The target is a C-type lectin domain-containing protein from Plectus sambesii.

Target sequence: MRCLSIILSLFLVVSTSSQECPDGWRSSEVVSNKCYYVSAQKKIWFDAEEFCTNAQPNAHLISITSAFENDNVEAVVISTPSVSVCDQIWIGGKDFVMDGNFTWTDGRPWIYASWDAGQPDPNQRCVSSMARTTGQWKTESCGFENCFICEMYRGGSSTEFSRN

Starting binder: QKETDEEYIERLRKKLKDLEEERPLLQKVVDRYKKRPKKGNSGHKKKLRIYAKELKNNEKEIRKLRKELKKAEKEFKKKKQ

Structure prediction before any mutation:
Amino acid sequence: MRCLSIILSLFLVVSTSSQECPDGWRSSEVVSNKCYYVSAQKKIWFDAEEFCTNAQPNAHLISITSAFENDNVEAVVISTPSVSVCDQIWIGGKDFVMDGNFTWTDGRPWIYASWDAGQPDPNQRCVSSMARTTGQWKTESCGFENCFICEMYRGGSSTEFSRN
Amino acid sequence: QKETDEEYIERLRKKLKDLEEERPLLQKVVDRYKKRPKKGNSGHKKKLRIYAKELKNNEKEIRKLRKELKKAEKEFKKKKQ
Repeated sequence: MRCLSIILSLFLVVSTSSQECPDGWRSSEVVSNKCYYVSAQKKIWFDAEEFCTNAQPNAHLISITSAFENDNVEAVVISTPSVSVCDQIWIGGKDFVMDGNFTWTDGRPWIYASWDAGQPDPNQRCVSSMARTTGQWKTESCGFENCFICEMYRGGSSTEFSRN
Repeated sequence: QKETDEEYIERLRKKLKDLEEERPLLQKVVDRYKKRPKKGNSGHKKKLRIYAKELKNNEKEIRKLRKELKKAEKEFKKKKQ
């Protein structure tokens, strides 16, 4: 405790160093520097992606690259009462080139999927999650209006005084 | 279990229907991006390029499937005679 005054000064500096997510966004418990925003505004997939990209720098519909992250996303969605009106939630996966291969809008590698039984449907292009129930994914018509979840990464790689 | 001719035709019909429903949606999105004045916005131009390419791919697949479906239906009718 020798440096309490110094710790307070360093804490103030760290508090201004983008350690926290913006208001209305929640910190990921699994991926460092990642924040989530859950919206109950139902939008078609393209409008949901556009909303995310306009909401914060380098934001997108969420990518989910591990089972641990998928579980954390379920917890975030379940703890957001306003989205209880939605059975599905848009995520950032889409078959952009129409070849049956899915990619994330944020450009992260497609290294994990949580497809429900019989999924993906090869005739549907946009990925949703049943995050409030099973956490399993399905493809859906991109014109279907869904609640959605955005991601962003906090600027810089500051991990000083990370919350744990 | 091997897919029957009838199951194949129905699978093509469903795929074609889904593509035909997607096309006007993609067209609306592309048109919206074309109409917005986004001079100097590289993110907007990138989205337009991606969505315009998707629309072209959709139109190509529709034409391909219409031809394939017509052929399959004709061959099925010949077998039923």

Every structure and binding outcome here comes from prediction, and none from experiment.

## Mutant 1

E6K, R32D and K47H together come out far behind the starting design in the prediction, with no reliable pose. Binder R32 originally forms salt bridges with target D47 and E50, and binder K47 with target E49, while binder E6 has no steady contact. Aspartate facing that acidic patch plausibly turns attraction into repulsion, though its effect is not isolated.

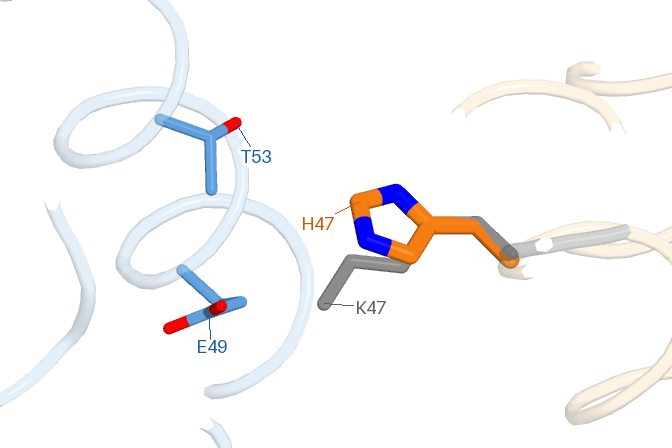
K47H overlaid on the earlier pose near target E49 and T53, with the old side chain gray, the new one orange and target residues blue. Throughout, dashed lines are the polar contacts of just the one model drawn; the text counts only contacts that most of the models share.

## Mutant 2

L25I, V29D and Y51F give a large predicted loss, and the binder finds no convincing placement. In the starting design all three positions lie against target F46, with L25 also reaching target C142 and Y51 target F96. Burying a charged aspartate against an aromatic ring is the likeliest cost.

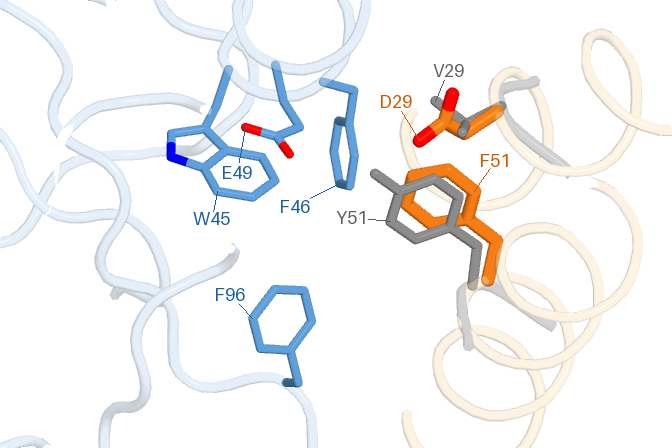
Y51F and V29D overlaid on the earlier pose, with target W45, F46, E49 and F96.

## Mutant 3

With K15R, R32N and E54A, predicted affinity falls. Binder N32 loses the salt bridges to target D47 and E50, and A54 trades the bridge to target K94 and contact with M98 for packing on F96. Binder R15 only grazes target N123, where lysine packed. New contacts elsewhere, including a hydrogen bond from binder D18 to target Q124, apparently cannot repay the lost charge pairs.

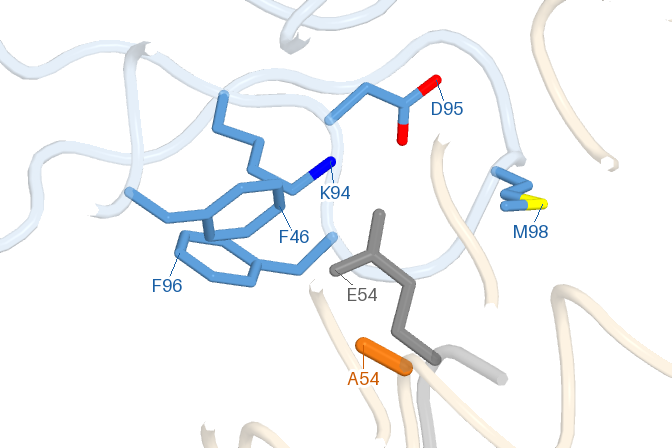
E54A with target F46, K94, D95, F96 and M98.

## Mutant 4

K15T with V29M is predicted to be very damaging, leaving no dependable pose. Both residues lie in the binder's first helix, K15 against target N123 and V29 against target F46. Threonine may be too short for the first contact, or methionine too long for the second.

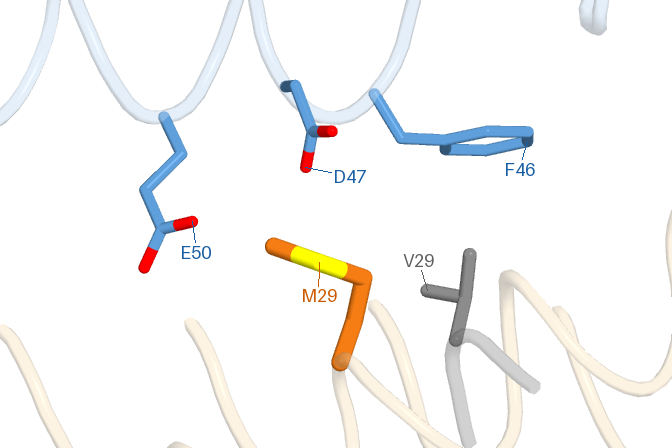
V29M with target F46, D47 and E50.

## Mutant 5

Predicted affinity drops sharply with I50L and E54K, and the pose becomes uncertain. In the binder's second helix, I50 rests on target F96, while E54 pairs with target K94 and touches M98. Leucine is a conservative change, so the stronger suspect is the charge reversal, which would set lysine against lysine.

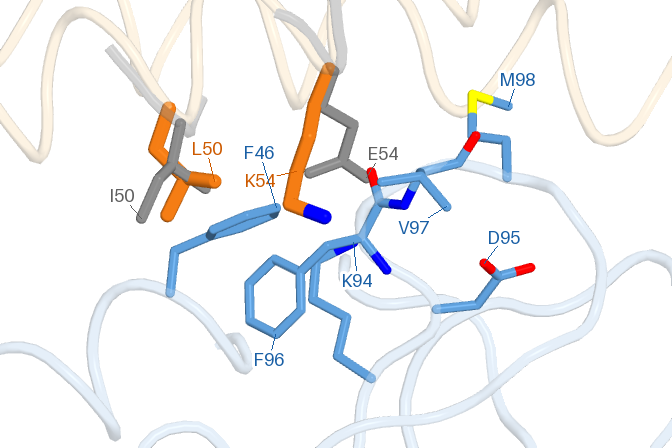
E54K and I50L overlaid on the earlier pose, with target F46, K94, F96 and M98 among the residues drawn.

## Mutant 6

K47H, I50L and E61A come out ahead in the prediction. Binder H47 hydrogen-bonds to target E49 in place of the salt bridge, and L50 keeps the packing on target F96. Binder A61 brushes target M98, where glutamate had no steady contact, so removing a charge near that nonpolar side chain may help. No mutation can take sole credit, but the result points toward the other changes as the trouble in mutants 1 and 5. All three carry forward into the running best.

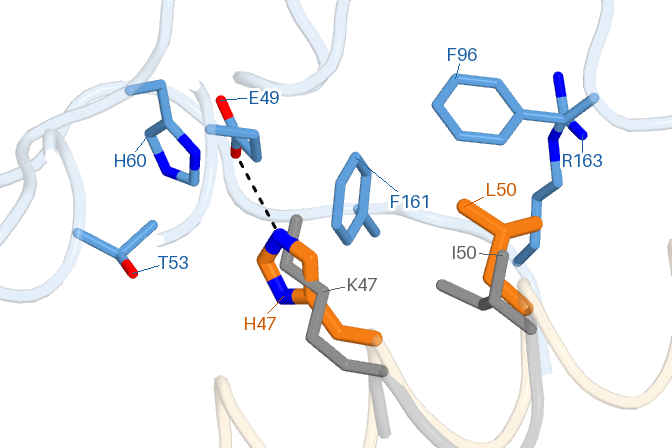
K47H and I50L with target E49, T53, H60 and F96 among the residues drawn.

## Mutant 7

R49E and Y51M bring a steep predicted loss against the new running best, with no trustworthy pose. Binder R49 has no steady contact, but Y51 lies against target W45, F46 and F96. Flexible methionine probably cannot replace a flat ring in this aromatic cluster, and the added negative charge may also sit poorly near the target's acids.

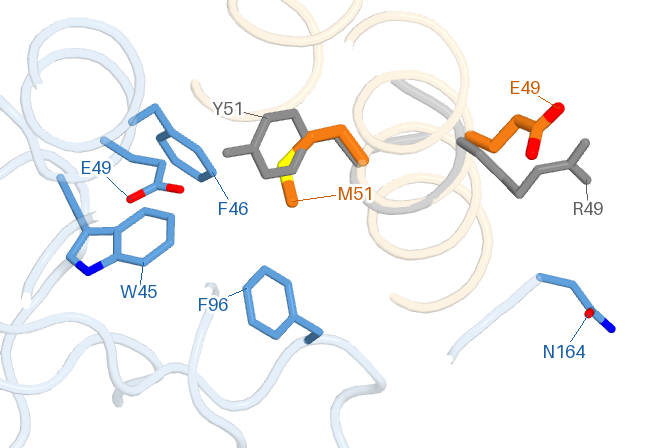
Y51M and R49E overlaid on the earlier pose, with target W45, F46, E49, F96 and N164.

## Mutant 8

For L25F with K38R, predicted affinity decreases greatly and no clear pose emerges. Binder L25 fits against target F46 and C142, and K38, in the binder's loop, hydrogen-bonds to target N54. Arginine can also donate hydrogen bonds, so crowding by the phenylalanine seems the likelier problem.

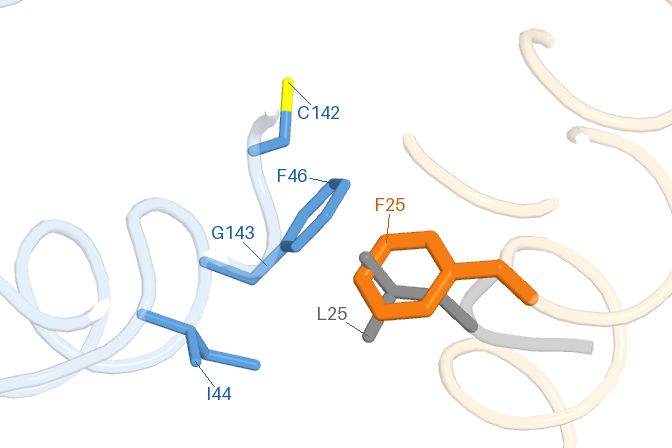
L25F with target I44, F46, C142 and G143.

## Mutant 9

E22L and H47F land far behind the running best in the prediction. Binder L22 gives up the salt bridge with target R125 and moves onto F46 and C142. Binder F47 loses the hydrogen bond to target E49 and lies against H60, F96 and T105, while binder N58 leaves target M98. The added nonpolar contact seems a poor trade for two matched polar interactions.

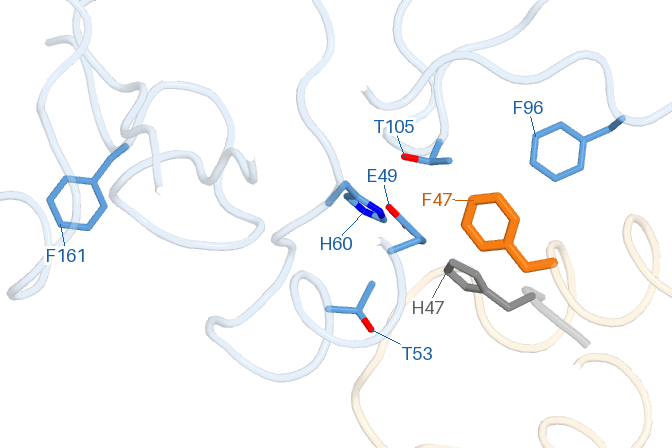
H47F with target E49, H60, F96 and T105 among the residues drawn.

## Mutant 10

H47F paired with E54N is a large predicted loss. Binder F47 again abandons target E49, settling on H60 and T105. Binder N54 hydrogen-bonds to target K94 and the F96 backbone, but cannot supply glutamate's charge. The binder shifts, its E22 picking up target K94 and F46 as its N58 loses M98. Both H47F mutants fare badly, suggesting that target E49 needs a polar partner.

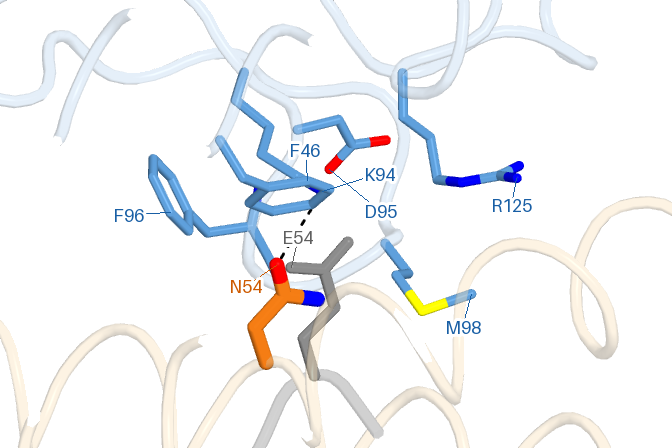
E54N with target F46, K94, D95, F96, M98 and R125.

## Mutant 11

K15Q, L25F and Y51T are predicted to be strongly damaging, and the binder has no settled position. Binder K15 only skims target N123 in the running best, so the other two mutations look more consequential. Phenylalanine again adds bulk beside target F46 and C142, while threonine removes the ring that meets target W45, F46 and F96.

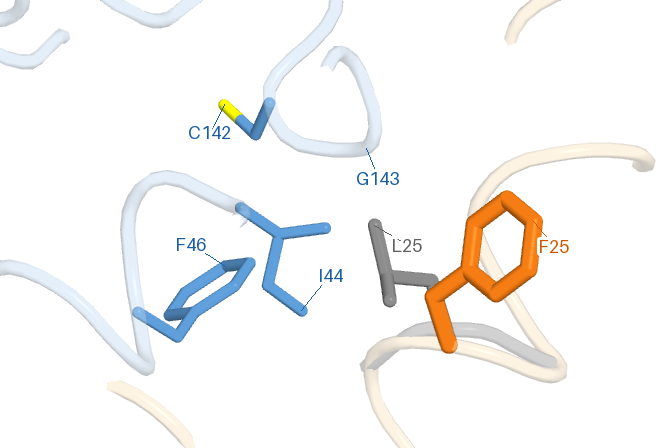
L25F overlaid on the earlier pose, with target I44, F46, C142 and G143.

## Mutant 12

With D18A and L25V, predicted affinity rises. Binder D18 only grazed target N123 and Q124, and alanine keeps a light touch on N123. Binder V25 stays on target F46 and exchanges C142 for G143. The smaller side chain may let the helix sit more snugly, or losing a poorly paired charge at 18 may help. Both mutations join the running best.

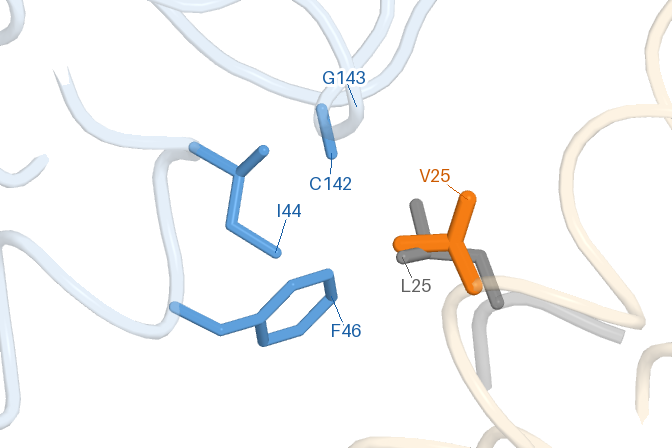
L25V with target I44, F46, C142 and G143.

## Mutant 13

E22F and V25L send predicted affinity down steeply. Binder F22 spreads over target F46, F96, R125 and C142 but forfeits the salt bridge with R125, and L25 regains C142. The pose moves, bringing binder K15 and A18 onto target M98. Meanwhile binder L50 leaves target F96, Y51 leaves W45, and E54 loses its bridge to K94. Extra bulk on the first helix appears to pull the second off its contacts.

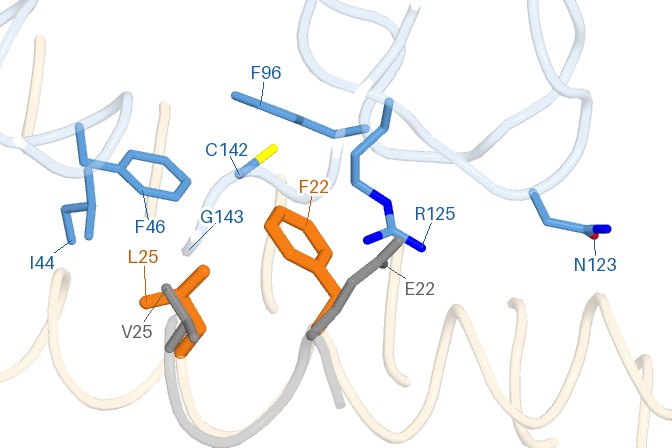
E22F and V25L with target F46, F96, R125, C142 and G143 among the residues drawn.

## Mutant 14

E22F with E54A comes out behind in the prediction. Binder F22 covers the same four target residues, and A54 rests on target F96. Binder K15 and L19 gain target M98 and Y51 gains F96, but Y51 loses W45 and N58 loses M98. The salt bridges to target R125 and K94 are both gone, which probably outweighs the new packing.

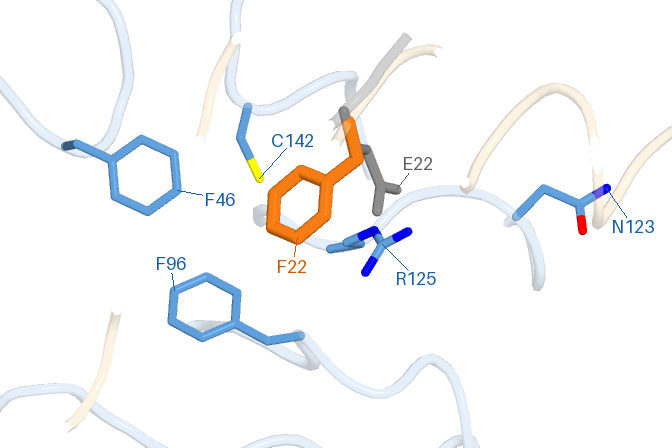
E22F with target F46, F96, N123, R125 and C142.

## Mutant 15

A large predicted loss follows E22F, K39A and R49N. Binder positions 39 and 49 have no steady target contact before or after, so suspicion falls on F22, which again replaces the salt bridge to target R125 with broad packing. As the pose shifts, binder E54 parts from target K94, Y51 from W45 and N58 from M98.

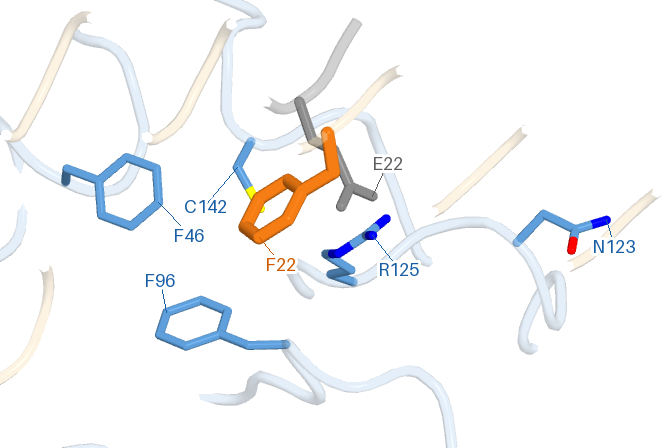
E22F beside target F46, F96, N123, R125 and C142.

## Mutant 16

Predicted affinity decreases with E22F, V25L and E54A. Binder F22 and L25 pack as in mutant 13, the pose shifts, and binder Y51 and N58 lose target W45 and M98. The loss is milder than in mutant 13, which differs only in keeping E54. Once F22 has displaced that glutamate from target K94, an alanine against F96 may cost less than a stranded charge.

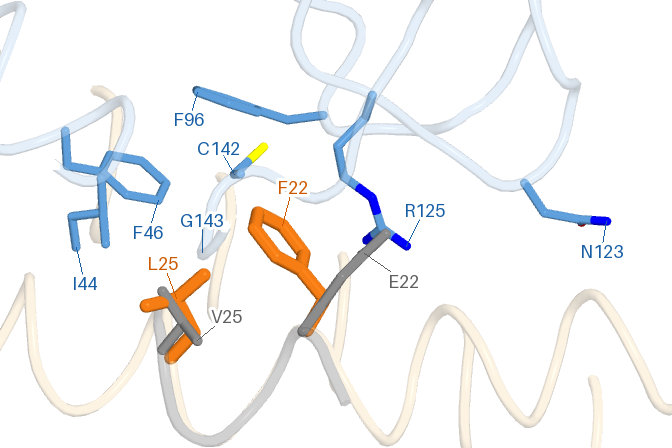
E22F and V25L beside target F46, F96, R125, C142 and G143, among others.

## Mutant 17

L19F and V25L fall behind in the prediction. Binder F19 packs against target M98 and R125, which leucine only brushed, and L25 trades target G143 for C142. Binder Y51 and E54 gain packing around target F96, while binder Y33 loses target E50. These contacts do not clearly explain the loss, though it fits a preference for valine at 25.

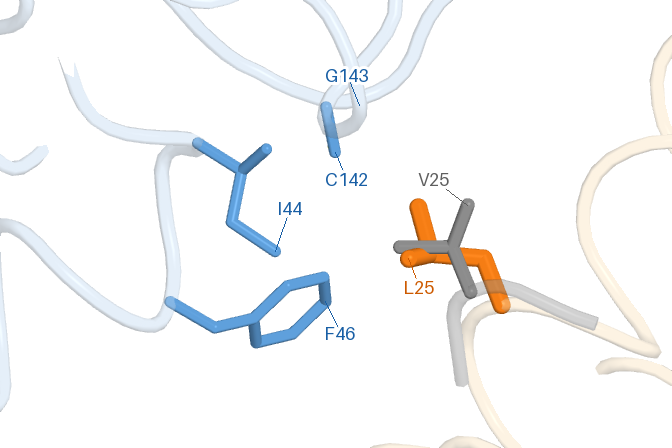
V25L with target I44, F46, C142 and G143.

## What the target favors

The best design overall is mutant 12, which carries D18A, L25V, K47H, I50L and E61A. It has a confidently modelled interface and a large predicted gain over the start.

Final binder: QKETDEEYIERLRKKLKALEEERPVLQKVVDRYKKRPKKGNSGHKKHLRLYAKELKNNEKAIRKLRKELKKAEKEFKKKKQ

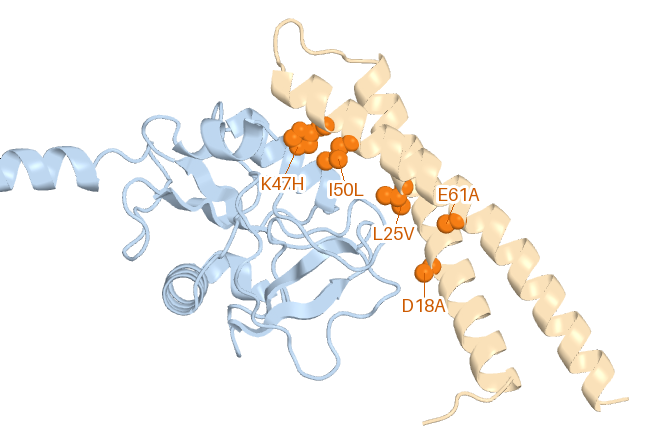
The final complex, with the target pale blue, the binder pale orange and side chains that differ from the start as orange spheres.

The predictions favor a closely fitted nonpolar center around target F46. Binder V25, L26 and V29 cover that ring, Y51 meets both it and target W45, and L50 rests on target F96. Compact aliphatic side chains appear to suit 25 and 29, and every mutant that replaces tyrosine 51 falls far behind in the prediction, though always alongside other changes.

Around this center, the predictions favor matched polar partners: binder E22 for target R125, E54 for target K94, R32 for target D47 and E50, and a hydrogen-bonding residue such as H47 for target E49. Binder Y33 and N58 add packing on target E50 and M98, and alanine serves at the peripheral positions 18 and 61.

The predictions argue against reversing the charge at binder 32 or 54, placing a charge at 29, putting phenylalanine at 25, and making 22 or 47 hydrophobic. Larger nonpolar side chains often touch more of this target, yet predicted affinity falls when they displace its salt bridges and hydrogen bonds.